The target is a STAS domain-containing protein from Oceanospirillaceae: MAVAKLQSESNQHAYLNGDLNSSTVTALARQGAELIRNSGGKWSVDMSAVEQASSAGVALLLEWMRVADASGVTLSIEHLPDHMRPILTVSDLDEVFEPLLA

The starting design is a 90-residue minibinder: MSAEEIVEAFAKAKYGSPPDDIEPLYFELDKKNSDGDKIRVIYGLFSYDDEPYPRAALIVFKNGELVEILGDDYEIDDEDDLEEFRKALQ

Computed backbone of the complex, before any changes:
């Protein structure tokens, strides 16, 4: 049973909730990639309901960034969980993500 | 080395044997920070046939040098495993 969901509010906005880990990340990556490609130029994800994220959460966002770049879509991330910040820092990714944070 | 070869080398160093399957979840990403450094990030899923769940690692290089490895639920902190992995990358 999946314990994470990506739910579209509109073509350009979705809510992400639940646990981001190796068991949930593949389906989320695929779902978000499809939404990004079909967004019409802008796509944002609200992460305020993400309960736990790990390296899988970072990988998920990097994959969505890659898809957005390839599709000419402006990606933004709303309410990045505070517990993900240290992961970004130790991975030297702060400056990569900072422009995307709303 | 390919992303698959890097993940295999890590798994061997950390768990003592090559995994039975490696299923890359995501492609390598070349991202630059404001200092002009090249950041390469690999996220690998790998599994052993006798285990019910895959394992994962996020592996980060800066200008070709390994700078971080993060497991799915915890950091990798065994220095002997890291040294063995670094040797395999040479």
């Amino acid at each position: 049973m999946a314990v994470a969901k990506l739910q579209s509010e509109s073509n350009q906005h979705a809510y992400l909730n639940g646990d981001l880990n190796s068991s949930t990340v593949t389906a989320l990556a695929r779902q978000g990639a499809e939404l990004i490609r079909n967004s019409g130029g802008k796509w944002s994800v609200d992460m305020s309901a993400v309960e736990q994220a790990s390296s899988a959460g970072v990988a998920l966002l990097l994959e969505w960034m890659r898809v957005a770049d390839a599709s000419g879509v402006t990606l933004s991330i709303e309410h990045l969980p505070d517990h993900m910040r240290p992961i970004l820092t130790v991975s030297d990714l702060d400056e990569v993500f900072e422009p995307l944070l709303a | 080395m390919s992303a698959e070869e890097i993940v295999e080398a890590f798994a061997k160093a950390k768990y003592g044997s090559p995994p039975d399957d490696i299923e890359p979840l995501y492609f390598e990403l070349d991202k630059k920070n404001s200092d002009g450094d090249k950041i390469r990030v690999i996220y690998g899923l790998f599994s052993y046939d006798d285990e019910p769940y895959p394992r994962a690692a996020l592996i980060v290089f800066k200008n070709g040098e390994l700078v971080e490895i993060l497991g799915d639920d915890y950091e990798i902190d065994d220095e002997d495993d890291l040294e063995e992995f670094r040797k395999a990358l040479q």

The site is mostly helical. Target V58, A59, L62, L93 and V96 form a nonpolar surface, bordered by target S22, S54 and S55 and the acidic D92 and E95. All structures and binding outcomes here are computed predictions, not measurements. Replacements are always in the binder, and each design is compared with the parent, the best design so far.

Q: What follows from N to A at position 33, I to V at 39 and V to I at 41? The old residues touch target E95, D92 and L62/L93, respectively.

A: Predicted binding is weaker. Binder I41 keeps target L93 but loses L62, and binder A33 leaves target E95. Thinner packing may be responsible.

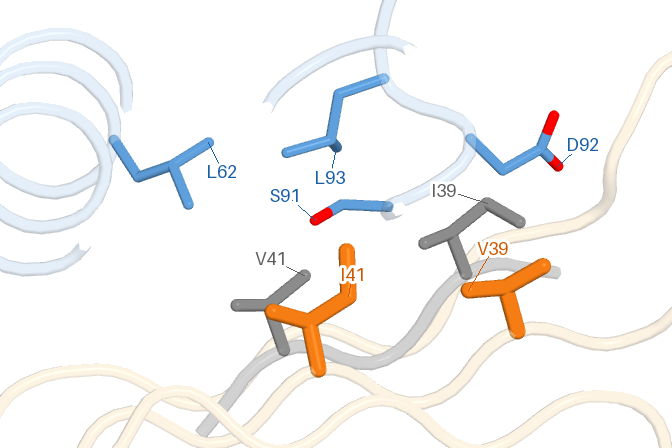
Replacements at 39 and 41 near target L62, D92 and L93, with old side chains gray, new ones orange and target residues blue. The close-ups each come from a single predicted structure, whose polar contacts are dashed; the text goes by what most predictions agree on, which may be fewer bonds.

Q: What about L to F at position 29 and L to I at 45 and 70? These leucines meet target L62, S22 and V90, respectively.

A: The modelled interface improves, and this becomes the parent. Binder F29 spans target L62, M65, R66 and V96, while binder I70 shifts to target S55 and I87. The ring's broad coverage plausibly helps, though its effect is not isolated.

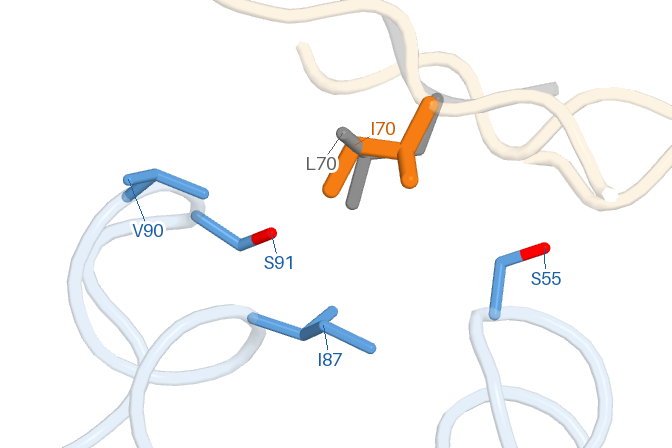
L to I at 70 near target S55, I87 and V90.

Q: How do A to K at position 9, I to V at 22 and I to V at 70 fare? Only binder I70 has steady contacts, with target S55 and I87.

A: Predicted binding is about the same, and the parent stays. Binder V70 keeps both contacts, so the extra methyl seems dispensable.

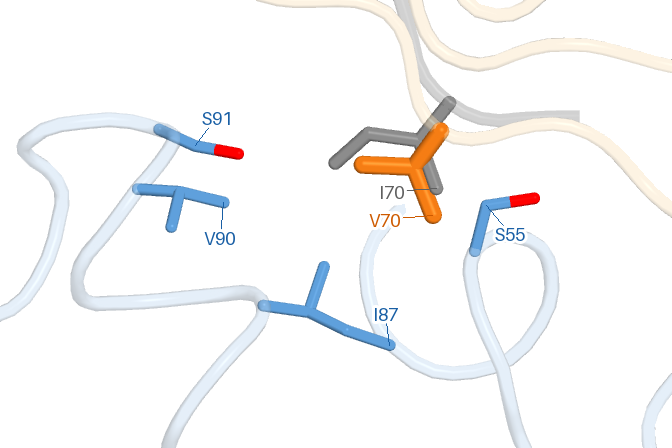
I to V at 70 near target S55 and I87.

Q: Binder F27 touches target V25, A29, A59 and E63; binder I39, target L93; and binder L58, target S55 and V58. What follows F to W at position 27, I to A at 39 and L to I at 58?

A: The design is predicted to bind far worse. It has no reliable placement, so contacts cannot explain the loss.

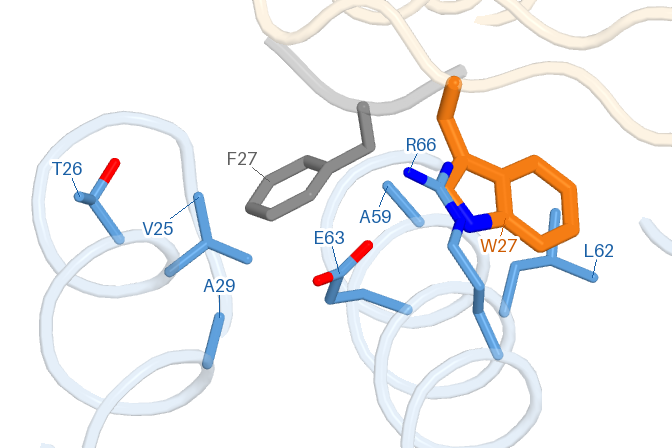
F to W at 27, overlaid on the parent's pose, near target A59 and E63.

Q: What about F to D at position 27, S to N at 34 and V to R at 60? Binder F27 covers that same patch, S34 hydrogen-bonds to target E95, and binder V60 touches target S91.

A: The modelled interface deteriorates sharply, leaving the binding geometry uncertain. Burying charges where nonpolar groups sat may be costly.

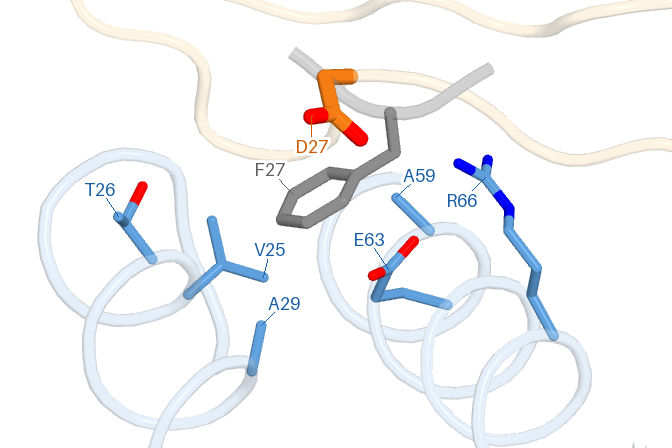
F to D at 27, overlaid on the parent's pose, near target A59 and E63.

Q: How do F to L at position 27, E to K at 28 and A to F at 56 fare? Unlike the well-packed F27, binder E28 and A56 only graze target R66 and S22, respectively.

A: The design underperforms in silico. Binder L27 hardly reaches target E63, while binder F56 meets target S22, S55 and A56. That ring may crowd binder Y43 and D72, which both lose target S55.

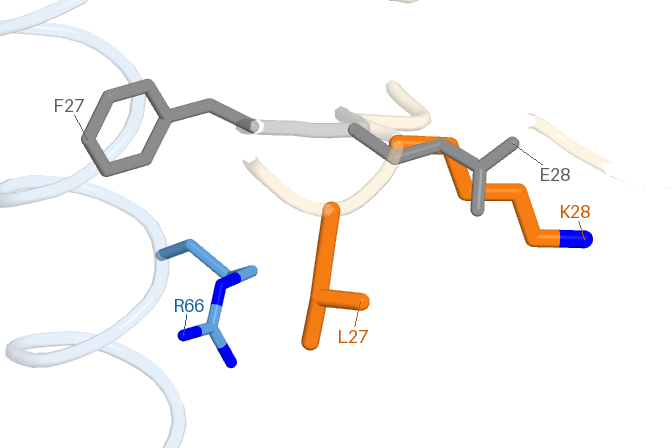
Replacements at 27 and 28 near target R66, with the parent overlaid on the new pose.

Q: What follows F to E at position 29, K to Y at 31 and I to Y at 45? Binder F29 covers the target L62 patch, binder K31 pairs with target D69, and binder I45 touches target S22.

A: Predicted binding is much weaker. Binder E29 merely brushes target R66. Binder Y31 reaches target L62 and V96, apparently too little to replace the lost packing and salt bridge.

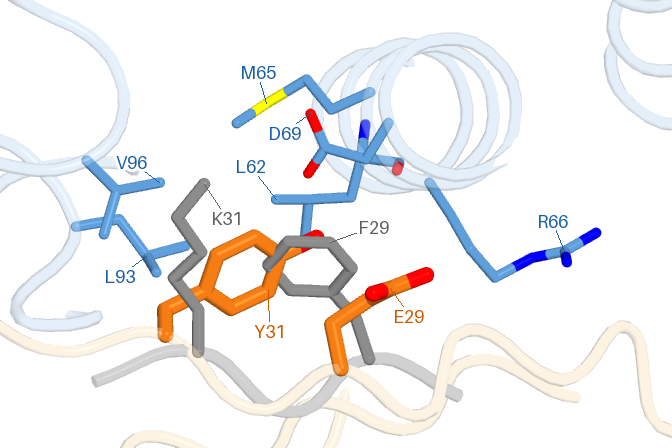
Replacements at 29 and 31 near target L62, R66 and V96.

Q: What about D to A at position 35, Y to K at 43 and V to I at 60? Binder Y43 lies against target S55, A56 and A59; the others sit near target E95 and S91.

A: The design underperforms badly in silico, with no dependable binding arrangement. Lysine may be a poor substitute for a flat ring over small residues.

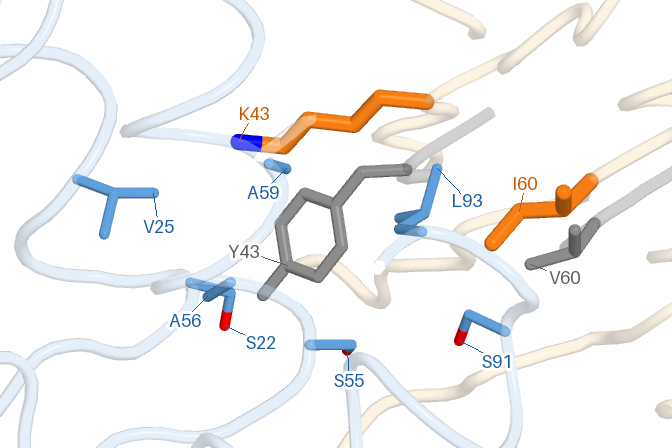
Replacements at 43 and 60 near target A56, A59 and S91.

Q: How do F to L at position 27, D to K at 35 and E to V at 68 fare? The old residues respectively cover target V25/A29/A59/E63, skim E95 and touch V90.

A: This design is predicted to bind more tightly and becomes the parent. Binder L27 retains target A59 and E63, and binder V68 meets target S91. Removing acids near an acidic target edge may help. Leucine at 27 also appeared in a losing design, so its companions seem to matter.

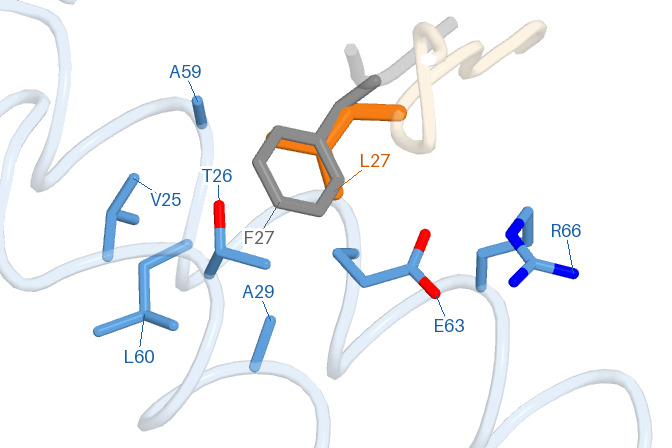
F to L at 27 near target V25, A59 and E63.

Q: What follows E to L at position 4, A to G at 56 and A to I at 88? Only binder A56 approaches the target, at S22.

A: Predicted binding is essentially unchanged, and the parent stays. Binder G56 still grazes target S22, and the others lack steady contacts, probably explaining the tolerance.

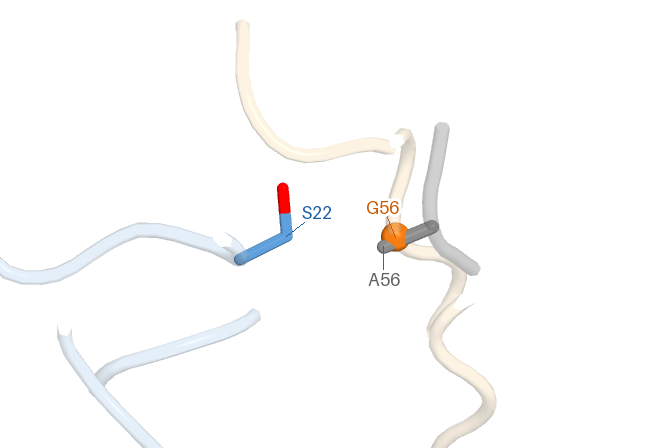
A to G at 56 near target S22.

Q: What about Y to M at position 26, L to N at 27 and D to L at 72? The old residues respectively touch target T26, A59/E63 and, lightly, S22/S54/S55.

A: The modelled interface deteriorates. Binder M26 finds target L62 and E63, but binder N27 disengages, suggesting that 27 needs a nonpolar group.

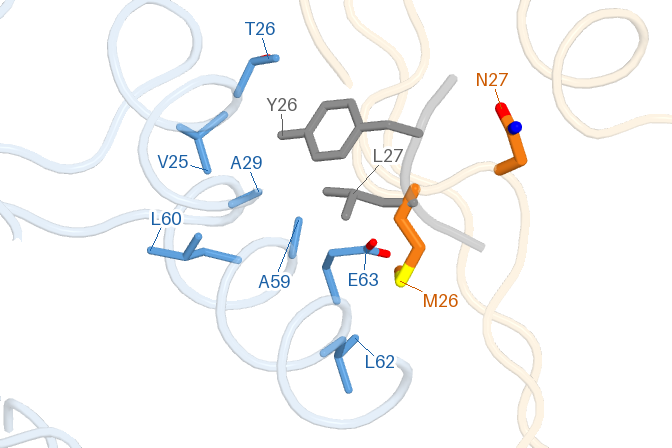
Replacements at 26 and 27 near target T26, A59 and E63.

Q: How do S to N at position 34, I to L at 45 and Y to F at 74 fare? Binder S34 hydrogen-bonds to target E95, binder I45 touches target S22, and binder Y74 hydrogen-bonds to target H83 and the A53/S54 backbone.

A: The design is predicted to bind worse. Binder N34 and F74 keep some packing but lose those hydrogen bonds, a likely cost.

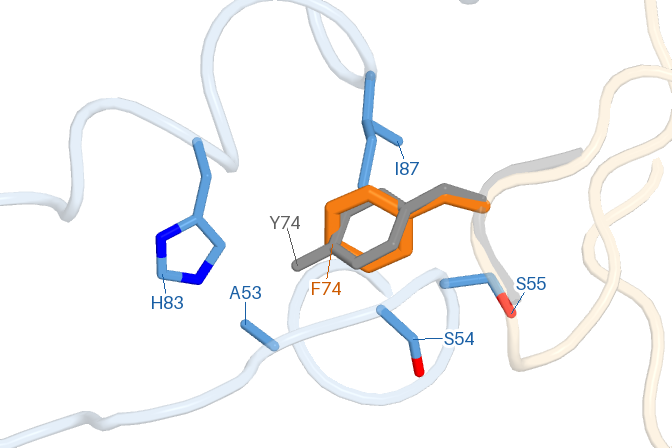
Y to F at 74 near target A53, S54 and H83.

Q: What follows E to V at position 28, V to W at 41 and Y to R at 43? The old residues respectively graze target R66, touch L62/L93 and cover S55/A56/A59.

A: Predicted binding is far weaker. Binder W41 adds target V58 and S91, but binder R43 keeps only target A59. Losing the tyrosine ring, or crowding by tryptophan, may outweigh the gains.

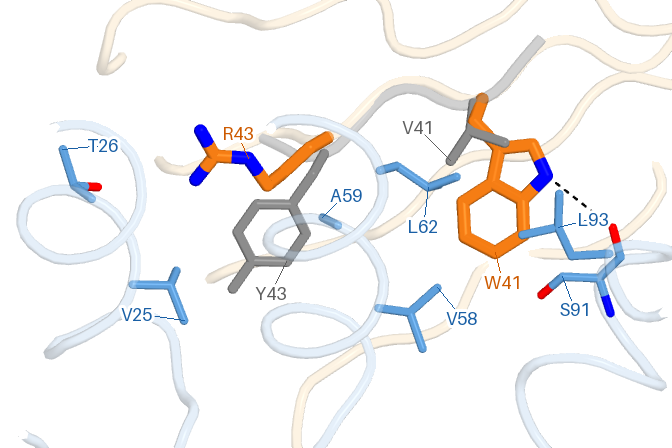
Replacements at 41 and 43 near target A59, L62 and L93.

Q: What about V to L at position 41, V to Y at 60 and G to H at 71? The valines touch target L62/L93 and S91, and the glycine backbone hydrogen-bonds to target S55.

A: The design underperforms in silico. Binder Y60 gains a hydrogen bond to target D92, but binder L41 loses target L62 and binder H71 detaches. Larger groups may disturb a close fit.

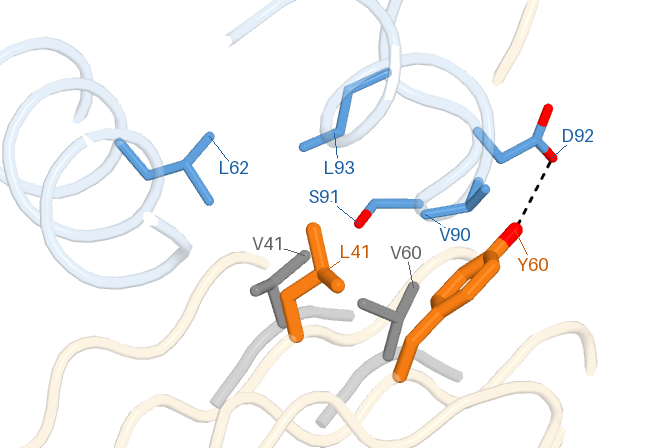
Replacements at 41 and 60 near target L62, S91 and D92.

Q: How do Y to F at position 26, F to L at 29 and D to S at 72 fare? The old residues respectively meet target T26, cover L62/M65/R66/V96 and skim the serines.

A: Binding is predicted to be weaker. Binder F26 gains target V25, A29 and A59, but binder L29 loses target M65 and V96, again suggesting a ring suits 29.

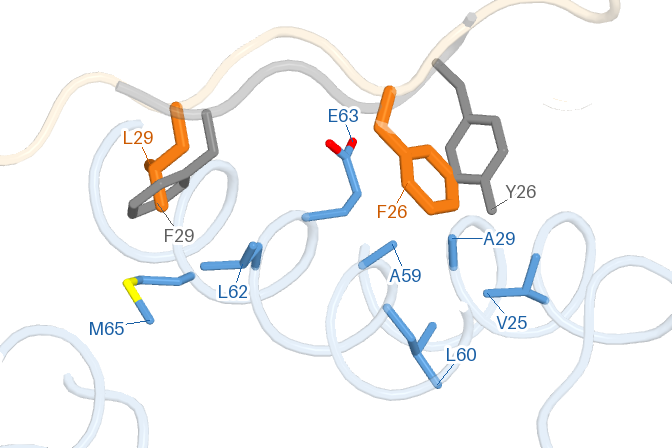
Replacements at 26 and 29 near target V25, L62 and M65.

Q: What follows K to R at position 31, L to Q at 58 and Y to N at 74? The old residues respectively engage target D69/V96, S55/V58/A59 and A53/S54/H83/I87.

A: The modelled interface deteriorates. Binder R31 preserves its contacts, N74 disengages, and Q58 trades target V58 and A59 for a hydrogen bond to target S91. That bond probably cannot repay the lost packing.

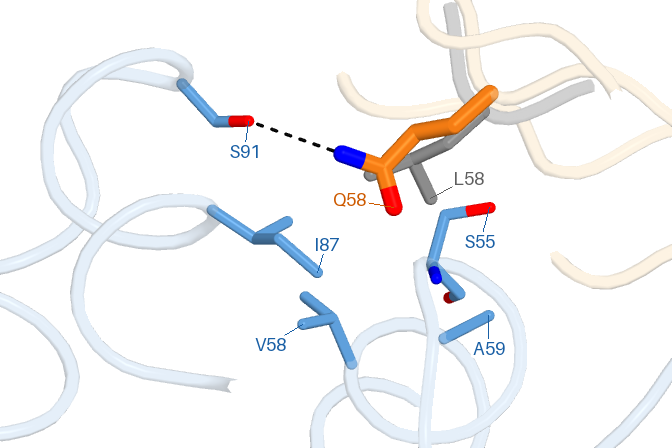
L to Q at 58 near target V58, A59 and S91.

Q: What about N to T at position 33, A to G at 56 and D to E at 81? Binder N33 brushes target D92/E95, binder A56 brushes target S22, and binder D81 has no steady contact.

A: The design outperforms the parent in silico and takes its place. The new residues make little or no contact, so the cause is unclear. Binder D37 no longer sits close to target D92, perhaps easing repulsion, though binder K31 loses its salt bridge.

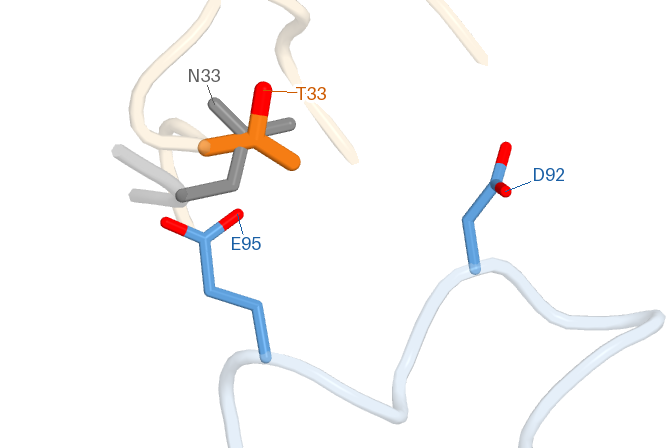
N to T at 33 near target D92 and E95.

Q: How do I to R at position 39, L to N at 58 and K to I at 62 fare? Binder I39 touches target D92, which pairs with binder K62, and binder L58 covers target S55/V58/A59.

A: Predicted binding is far worse. Binder R39 forms salt bridges with target D92 and E95, but the bridge from 62 disappears and binder N58 loses target V58 and A59. New charge pairs apparently cannot offset these losses.

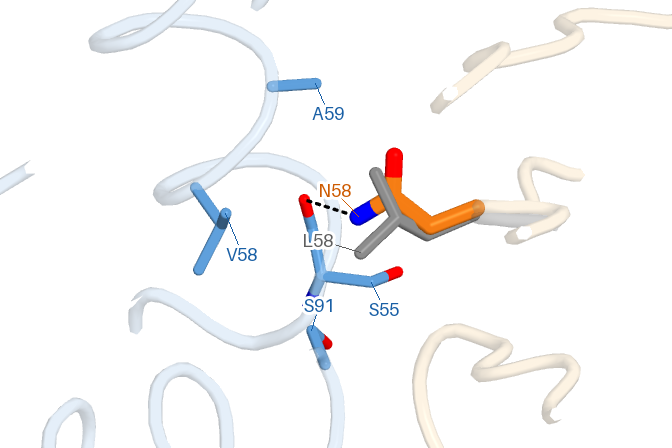
L to N at 58 near target S55, V58 and A59.

The best design carries binder L27, F29, T33, K35, I45, G56, V68, I70 and E81, and is predicted to bind far better than the start: MSAEEIVEAFAKAKYGSPPDDIEPLYLEFDKKTSKGDKIRVIYGIFSYDDEPYPRGALIVFKNGELVVIIGDDYEIDDEDELEEFRKALQ

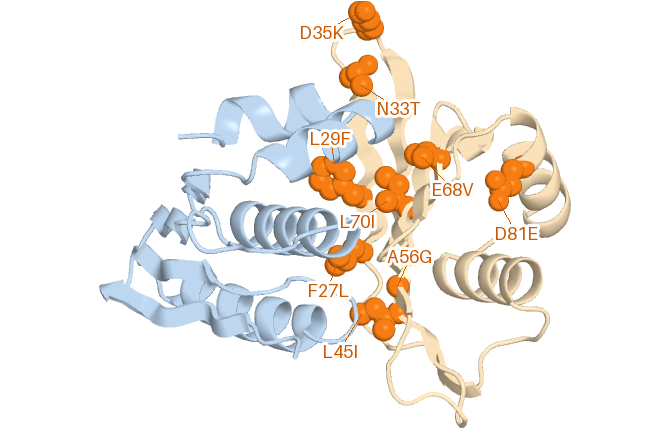
The final complex, with the target pale blue, the binder pale orange and changed side chains as orange spheres.

The predictions favor a nonpolar binder face: F29 over target L62, M65 and V96; binder Y43 over target A56 and A59; and binder L58 against target V58. They also favor leucine or phenylalanine at 27 and compact valines at 41 and 60. At the rim, the preferred design keeps hydrogen bonds from binder S34 to target E95 and from the binder G71 backbone to target S55, plus a salt bridge from binder K62 to target D92. It also retains binder Y74.

Because replacements come in groups, single-position lessons remain inferences. Still, the predictions argue against charged or polar substitutes at 27, 29, 43 and 58, and against added bulk at 41, 56, 60 and 71.